# Reshaping a nanobody against a Dorcoceras protein

The target is the No apical meristem-associated C-terminal domain-containing protein of Dorcoceras hygrometricum.

Target sequence: MKEGHRDLLNVLQQGSTDLQQNYDIRMLELQNEKKKLEIQQQKIALATLQEENKILYIDLNTIGEPEVRDMVRKERAKILQKRNAARDQQEHETFGNYFGDLGGSGSNLGDY

Starting nanobody, numbered sequentially along the chain: EVQLVESGGGLVQAGGSLRLSCVASGISSNILFMAWYRQPPGNERDWVATILRESLGYADSVKGRFTVSRDNAKNTLYLQMNSLEPEDTATYYCWDFIRPIWGQGTLVTVSS

All structures and binding outcomes here come from computation, and none has been measured in the laboratory.

## The CDR1 and CDR2 loops

Is it true that F33H + R53Y would leave binding unaffected, when the binder's F33 rests on target E51, I55 and E75, and its R53 forms salt bridges with target E52 and E75?

Yes, predicted binding is essentially unchanged, and the starting design stays. H33 hydrogen-bonds to target E51 and still touches I55, while Y53 lies against I55 and E75. These contacts may offset the lost salt bridges.

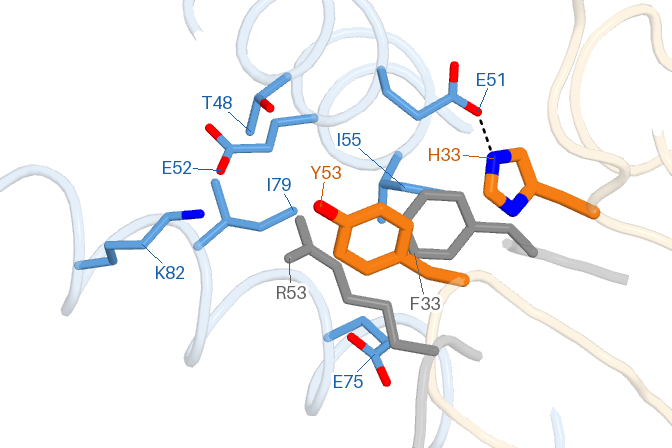
R53Y + F33H near target E51, E52, I55 and E75, with old side chains gray, new ones orange and target residues blue. Dashes in these pictures mark polar contacts in a single prediction; a bond that most other predictions lack is treated as absent in the text.

Could F33N + L52M + Y58R give a tighter hold? Besides F33, this replaces the binder's L52, which sits on target M71 and V72, and Y58, which grazes target E67.

No, the modelled hold stays similar. N33 keeps only target I55, R58 remains marginal, and M52 reaches I55, I58 and V72. Flexible, nonpolar methionine plausibly suits this greasy patch.

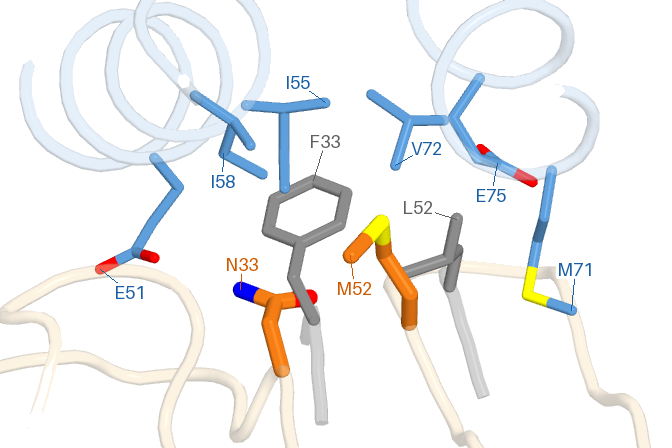
L52M + F33N beside target E51, I55, I58, M71 and V72.

Would L52K + I98P likely compromise the hold, with the binder's L52 on target M71 and V72 and its CDR3 residue I98 on target E51, K54 and I55?

Yes, the prediction is far worse. No reliable pose emerges, so new contacts cannot be read. Lysine may put a charge against nonpolar surface, and proline may distort CDR3.

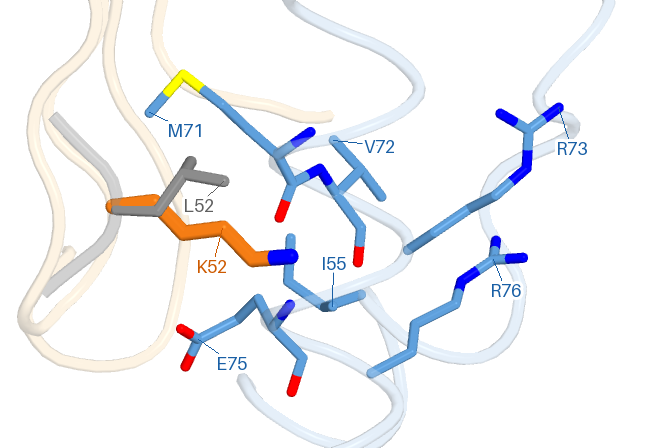
L52K laid onto the earlier design's pose, near target I55, M71, V72 and E75.

Would L32N + R53K leave binding as it is? The binder's L32 only brushes target E51, while R53 pairs with target E52 and E75.

Yes, computed binding is about level. N32 hydrogen-bonds to target E51, but K53 makes neither salt bridge and remains near the positive target K82. Those bridges seem dispensable in this pose.

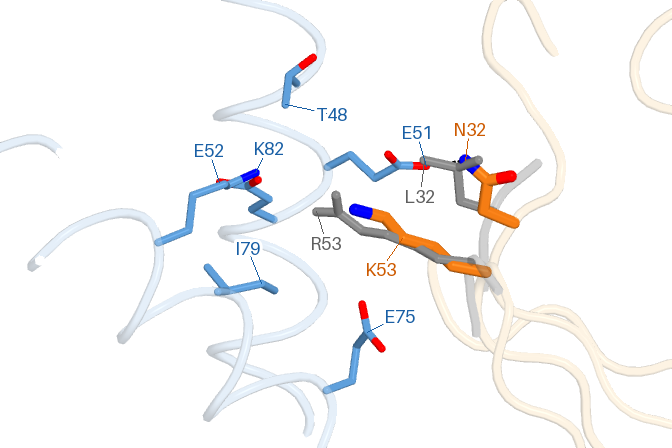
R53K + L32N near target E51, E52, E75 and K82.

Might L52E + Y58E tighten the grip, replacing the binder's leucine on target M71 and V72 and its tyrosine at the edge of target E67?

No, the predicted grip is far looser, again without a trustworthy pose. Both mutants with a charge at binder position 52 fare badly, suggesting that it needs a nonpolar side chain, though repulsion between the new E58 and target E67 could contribute.

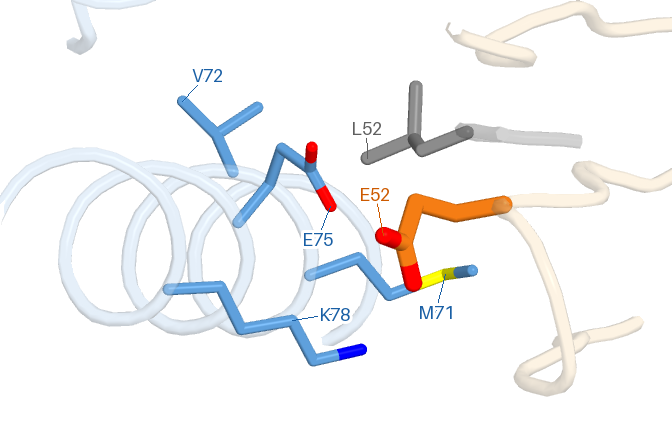
L52E with target M71, V72, E75 and K78.

## CDR3 and the neighbouring loops

Is L32D + R53F + R99N likely to weaken the hold? The binder's L32 skims target E51, R53 bridges to target E52 and E75, and R99 bridges to E51.

Yes, a weaker hold is expected. D32 brings a negative charge close to target E51, F53 leans on that same glutamate, and N99 finds no stable partner. Removing two positive charges and adding a negative one probably suits this acidic surface poorly.

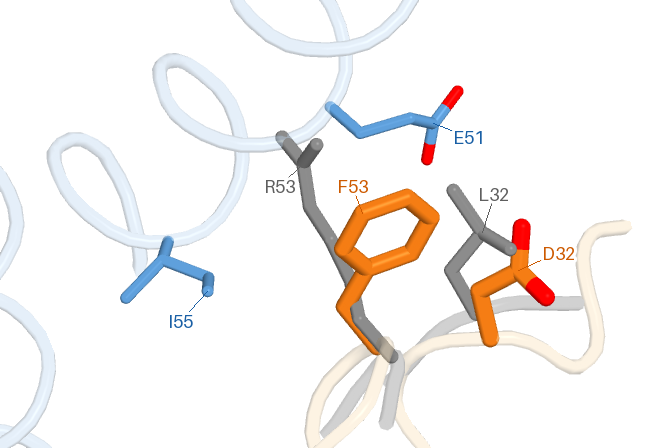
R53F + L32D near target E51 and I55, with the old binder laid onto the new pose.

Is it true that F33Y + F97L would make no difference, given that the binder's F33 touches target E51, I55 and E75 and its F97 touches target I58 and V68?

Yes, the prediction hardly moves. Y33 keeps all three partners, and L97 keeps target I58 but loses V68. Preserving a ring at one position and a nonpolar group at the other appears sufficient.

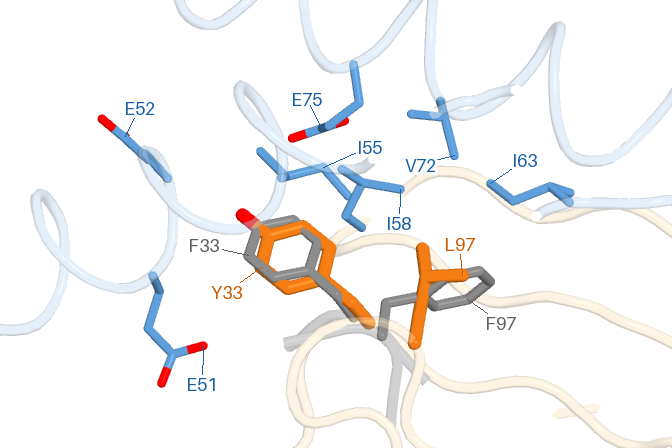
F33Y + F97L among target E51, I55, I58 and E75.

Could F33S + L56F strengthen the hold, exchanging the binder's ring on target E51, I55 and E75 and a leucine that scarcely reaches target M71?

No, the modelled hold loosens. S33 hardly reaches target I55, and F56 gets no better purchase on M71. Histidine, asparagine and tyrosine at binder position 33 all kept contact with I55, so serine may simply be too short.

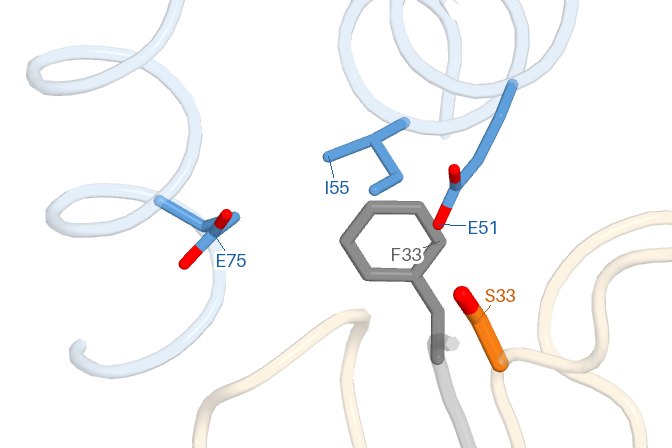
F33S beside target E51, I55 and E75.

Would S29N + L32V + I98K likely compromise the hold? The binder's S29 hydrogen-bonds to target E51, L32 brushes it, and I98 lies against target E51, K54 and I55.

Unlikely: the hold is predicted to tighten, and this mutant becomes the best design so far. N29 has no lasting contact, V32 settles against target E51, and K98 sits near the like-charged target K54, which hardly explains a gain. However, the pose shifts, moving the binder's F33 onto target I58, I63 and V68. That nonpolar seat may be the benefit, though no single mutation can be credited.

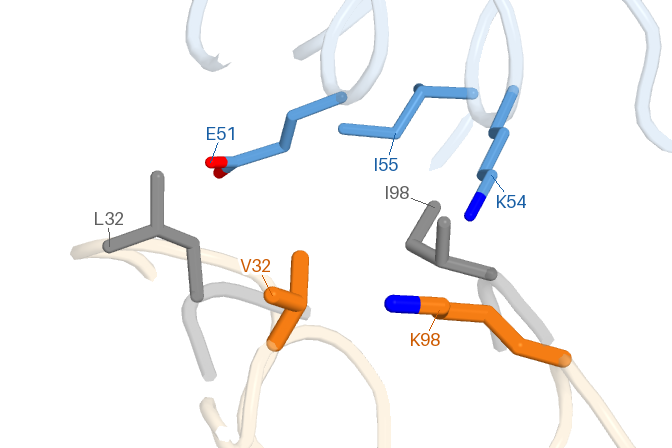
I98K + L32V near target E51, K54 and I55.

Would F33Q + S55N + F97L leave this design's binding unaffected? The binder's F33 now covers target I58, I63, V68 and V72, F97 shares I63 and V68, and S55 grazes target M71, E75 and K78.

No, predicted binding drops sharply. Q33 moves to target K54 and I58 and hydrogen-bonds to the backbone of I55, L97 touches I58 and I63, and N55 stays peripheral. Polar replacements at binder position 33 were sometimes tolerated before, but the shifted pose probably depends more on rings covering the nonpolar patch.

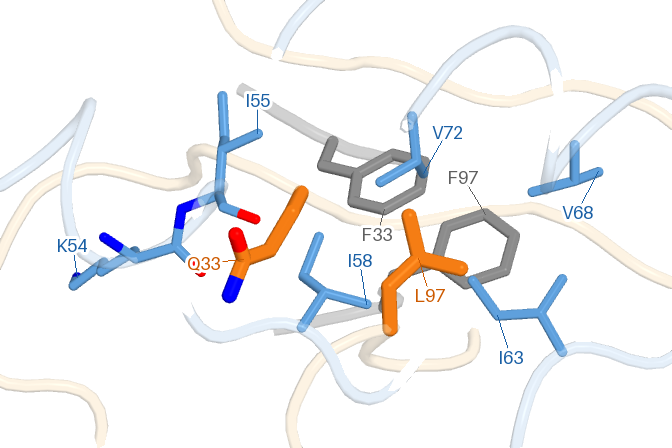
F33Q + F97L among target K54, I55, I58, I63, V68 and V72.

## CDR2 and the helix around target E75

Could R53H + S55A give a tighter hold? In the best design so far, R53 forms salt bridges with target E51, E52 and E75, while S55 only skirts target M71, E75 and K78.

No, the computed hold is looser. H53 packs against target E75 and hydrogen-bonds to it, and A55 just brushes M71. Arginine was replaceable in the starting pose, but here it serves three glutamates, which a shorter, mostly neutral histidine probably cannot match.

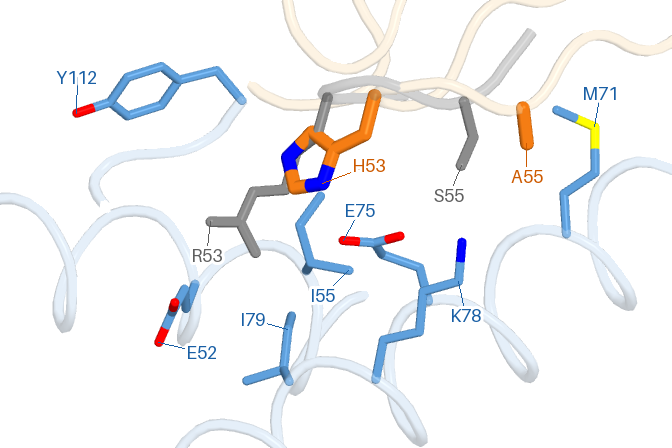
R53H + S55A near target E52, I55, M71, E75 and K78.

Is L52F + S55N likely to undermine the hold, with the binder's L52 nestled among target I55, M71, V72 and E75 and its S55 lightly engaged nearby?

Yes, the prediction is much worse. F52 keeps those partners and adds target I58, and N55 hydrogen-bonds to E75. Yet the binder's R53 loses its bridges to target E51 and E52, so the larger ring may push the loop out of place.

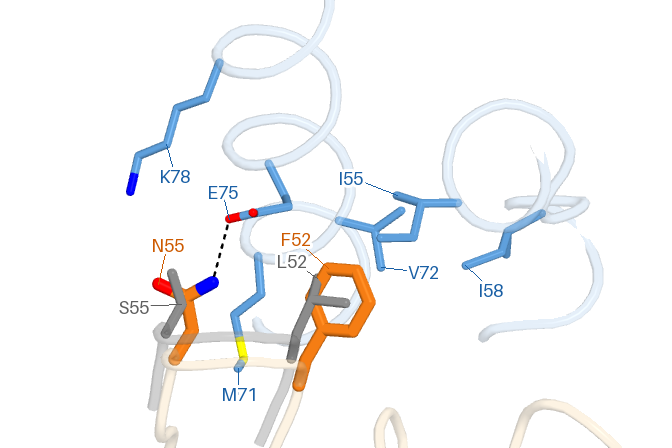
L52F + S55N with target I55, I58, M71, V72 and E75.

Is it true that S55Y + F97Y would leave binding unaffected, when the binder's S55 grazes target M71, E75 and K78 and its F97 rests on target I63 and V68?

Yes, modelled binding is much the same. Y55 spreads over target M71, K74, E75 and K78, and Y97 keeps both partners. There seems to be room for larger side chains, though the extra contact brings no clear gain.

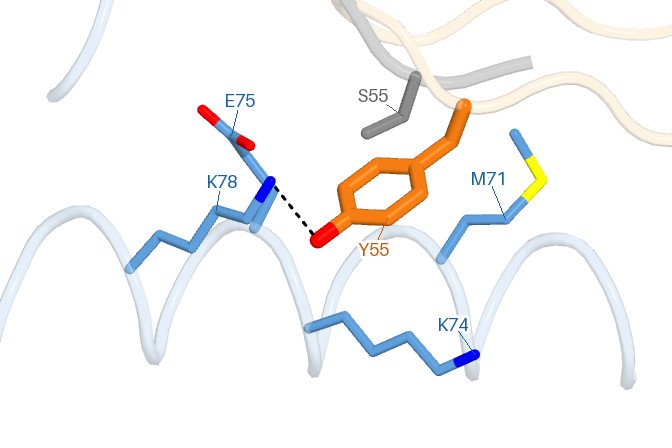
S55Y against target M71, K74, E75 and K78.

Might S55R + K98F tighten the hold, replacing the binder's serine at the fringe of target M71, E75 and K78 and its lysine near target K54?

Yes, a tighter hold is predicted, making this the best design so far. R55 lies along target M71, K74 and E75, bridging to E75 and hydrogen-bonding to the backbone of K74. F98 covers target K54, I55 and I58, trading a likely repulsion for nonpolar contact. Either mutation could be responsible.

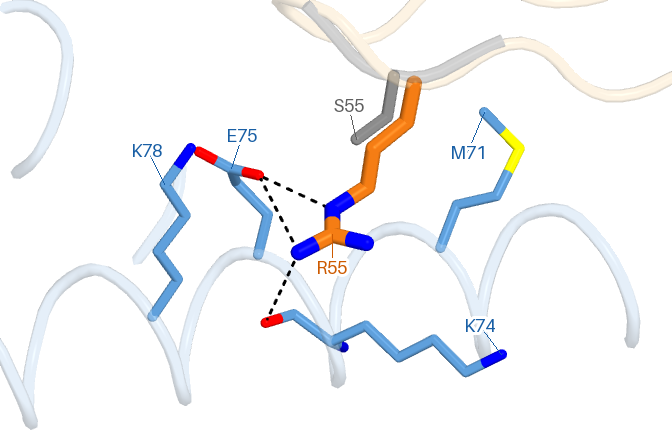
S55R beside target M71, K74, E75 and K78.

Would N29S + R55S likely compromise the hold? The binder's N29 hardly reaches target K54, while R55 has its salt bridge to target E75 and its contacts with M71 and K74.

Unlikely: the predicted hold stays about the same, and N29 and R55 are retained. S29 has no steady partner, and S55 returns to the fringe. Since the arginine's contacts can go at little cost, F98 probably supplied more of the preceding gain.

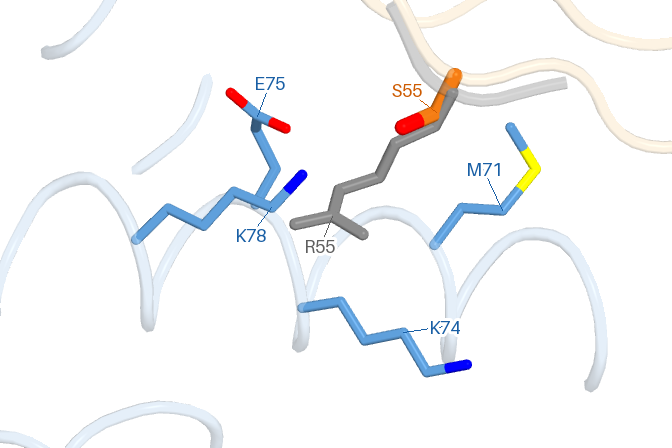
R55S beside target M71, K74, E75 and K78.

## Binder positions 52, 97 and 98

Would L52V + L56I + F98K leave binding unchanged? The binder's L52 touches target I55, M71, V72 and E75, L56 skims M71, and F98 covers target K54, I55 and I58.

No, computed binding falls steeply. V52 keeps only target M71 and E75, I56 remains marginal, and K98 bridges to target E51. The pose shifts, pulling the binder's F33 off target I63 and V68. Lysine 98 was present in an earlier improvement, so the shortened side chain at 52 is a likely contributor.

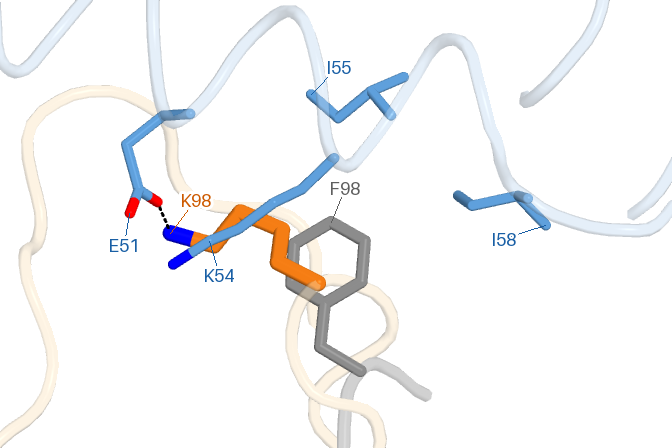
F98K near target E51, K54, I55 and I58.

Could L52I + F98N give a firmer hold, changing the binder's leucine among target I55, M71, V72 and E75 and its ring on target K54, I55 and I58?

No, the expected hold is looser. I52 keeps the same partners, whereas N98 hydrogen-bonds to the backbone of target K54 but gives up I55 and I58. The lost nonpolar cover may matter, as may isoleucine's different branching.

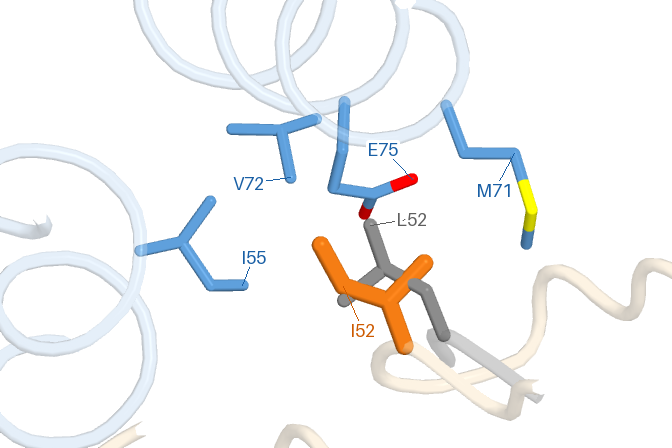
L52I with target I55, M71, V72 and E75.

Would F97Y + F98L likely weaken the hold, with the binder's F97 on target I63 and V68 and its F98 on target K54, I55 and I58?

Unlikely: the modelled hold stays similar, and the best design so far stands. Y97 keeps both partners, while L98 touches only target K54. A ring at 98 thus seems optional, and the contacts do not explain why losing I55 and I58 costs so little here.

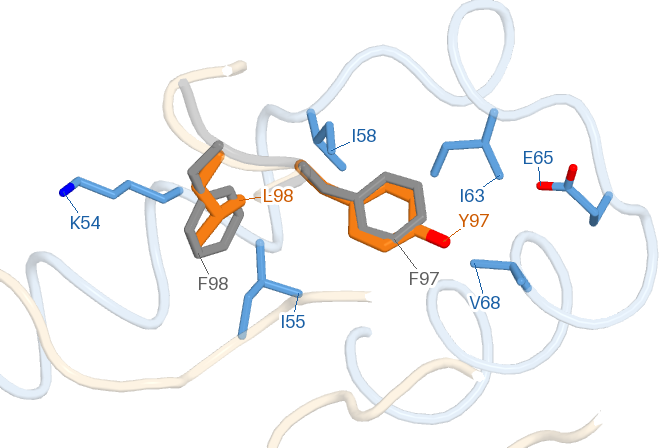
F97Y + F98L among target K54, I55, I58, I63 and V68.

## The interface as a whole

The best design overall carries S29N + L32V + S55R + I98F, and its predicted binding is far better than the starting nanobody's, with a confidently modelled interface.

Final sequence: EVQLVESGGGLVQAGGSLRLSCVASGISNNIVFMAWYRQPPGNERDWVATILRERLGYADSVKGRFTVSRDNAKNTLYLQMNSLEPEDTATYYCWDFFRPIWGQGTLVTVSS

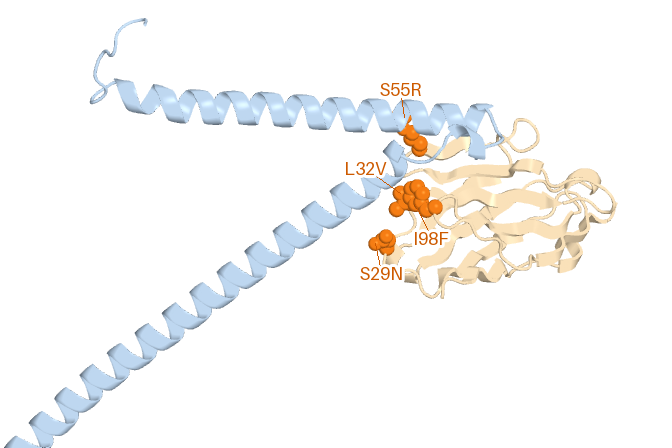
The final complex, with the target pale blue, the binder pale orange and side chains that differ from the start as orange spheres.

The predictions favor a binder that covers the target's nonpolar I55, I58, I63, V68, M71 and V72. That calls for phenylalanine at binder position 33, leucine at 52, an aromatic ring at 97, and phenylalanine or leucine at 98. Around this core, the binder's R53 meets target E51, E52 and E75, and V32 rests on E51. The unmutated framework residues Y37, W47 and T50 support the stretch from target E65 to M71. Binder position 55 accepts serine, tyrosine or arginine, and 29 seems to matter little.

The predictions argue against charge at binder position 52 and, in the final pose, against a larger or smaller side chain there. They also disfavor polar replacements for F33 in that pose, proline or asparagine at 98, and making the binder more negative opposite the target's glutamates. Each warning comes from mutants with several mutations, so the blame for any one is inferred.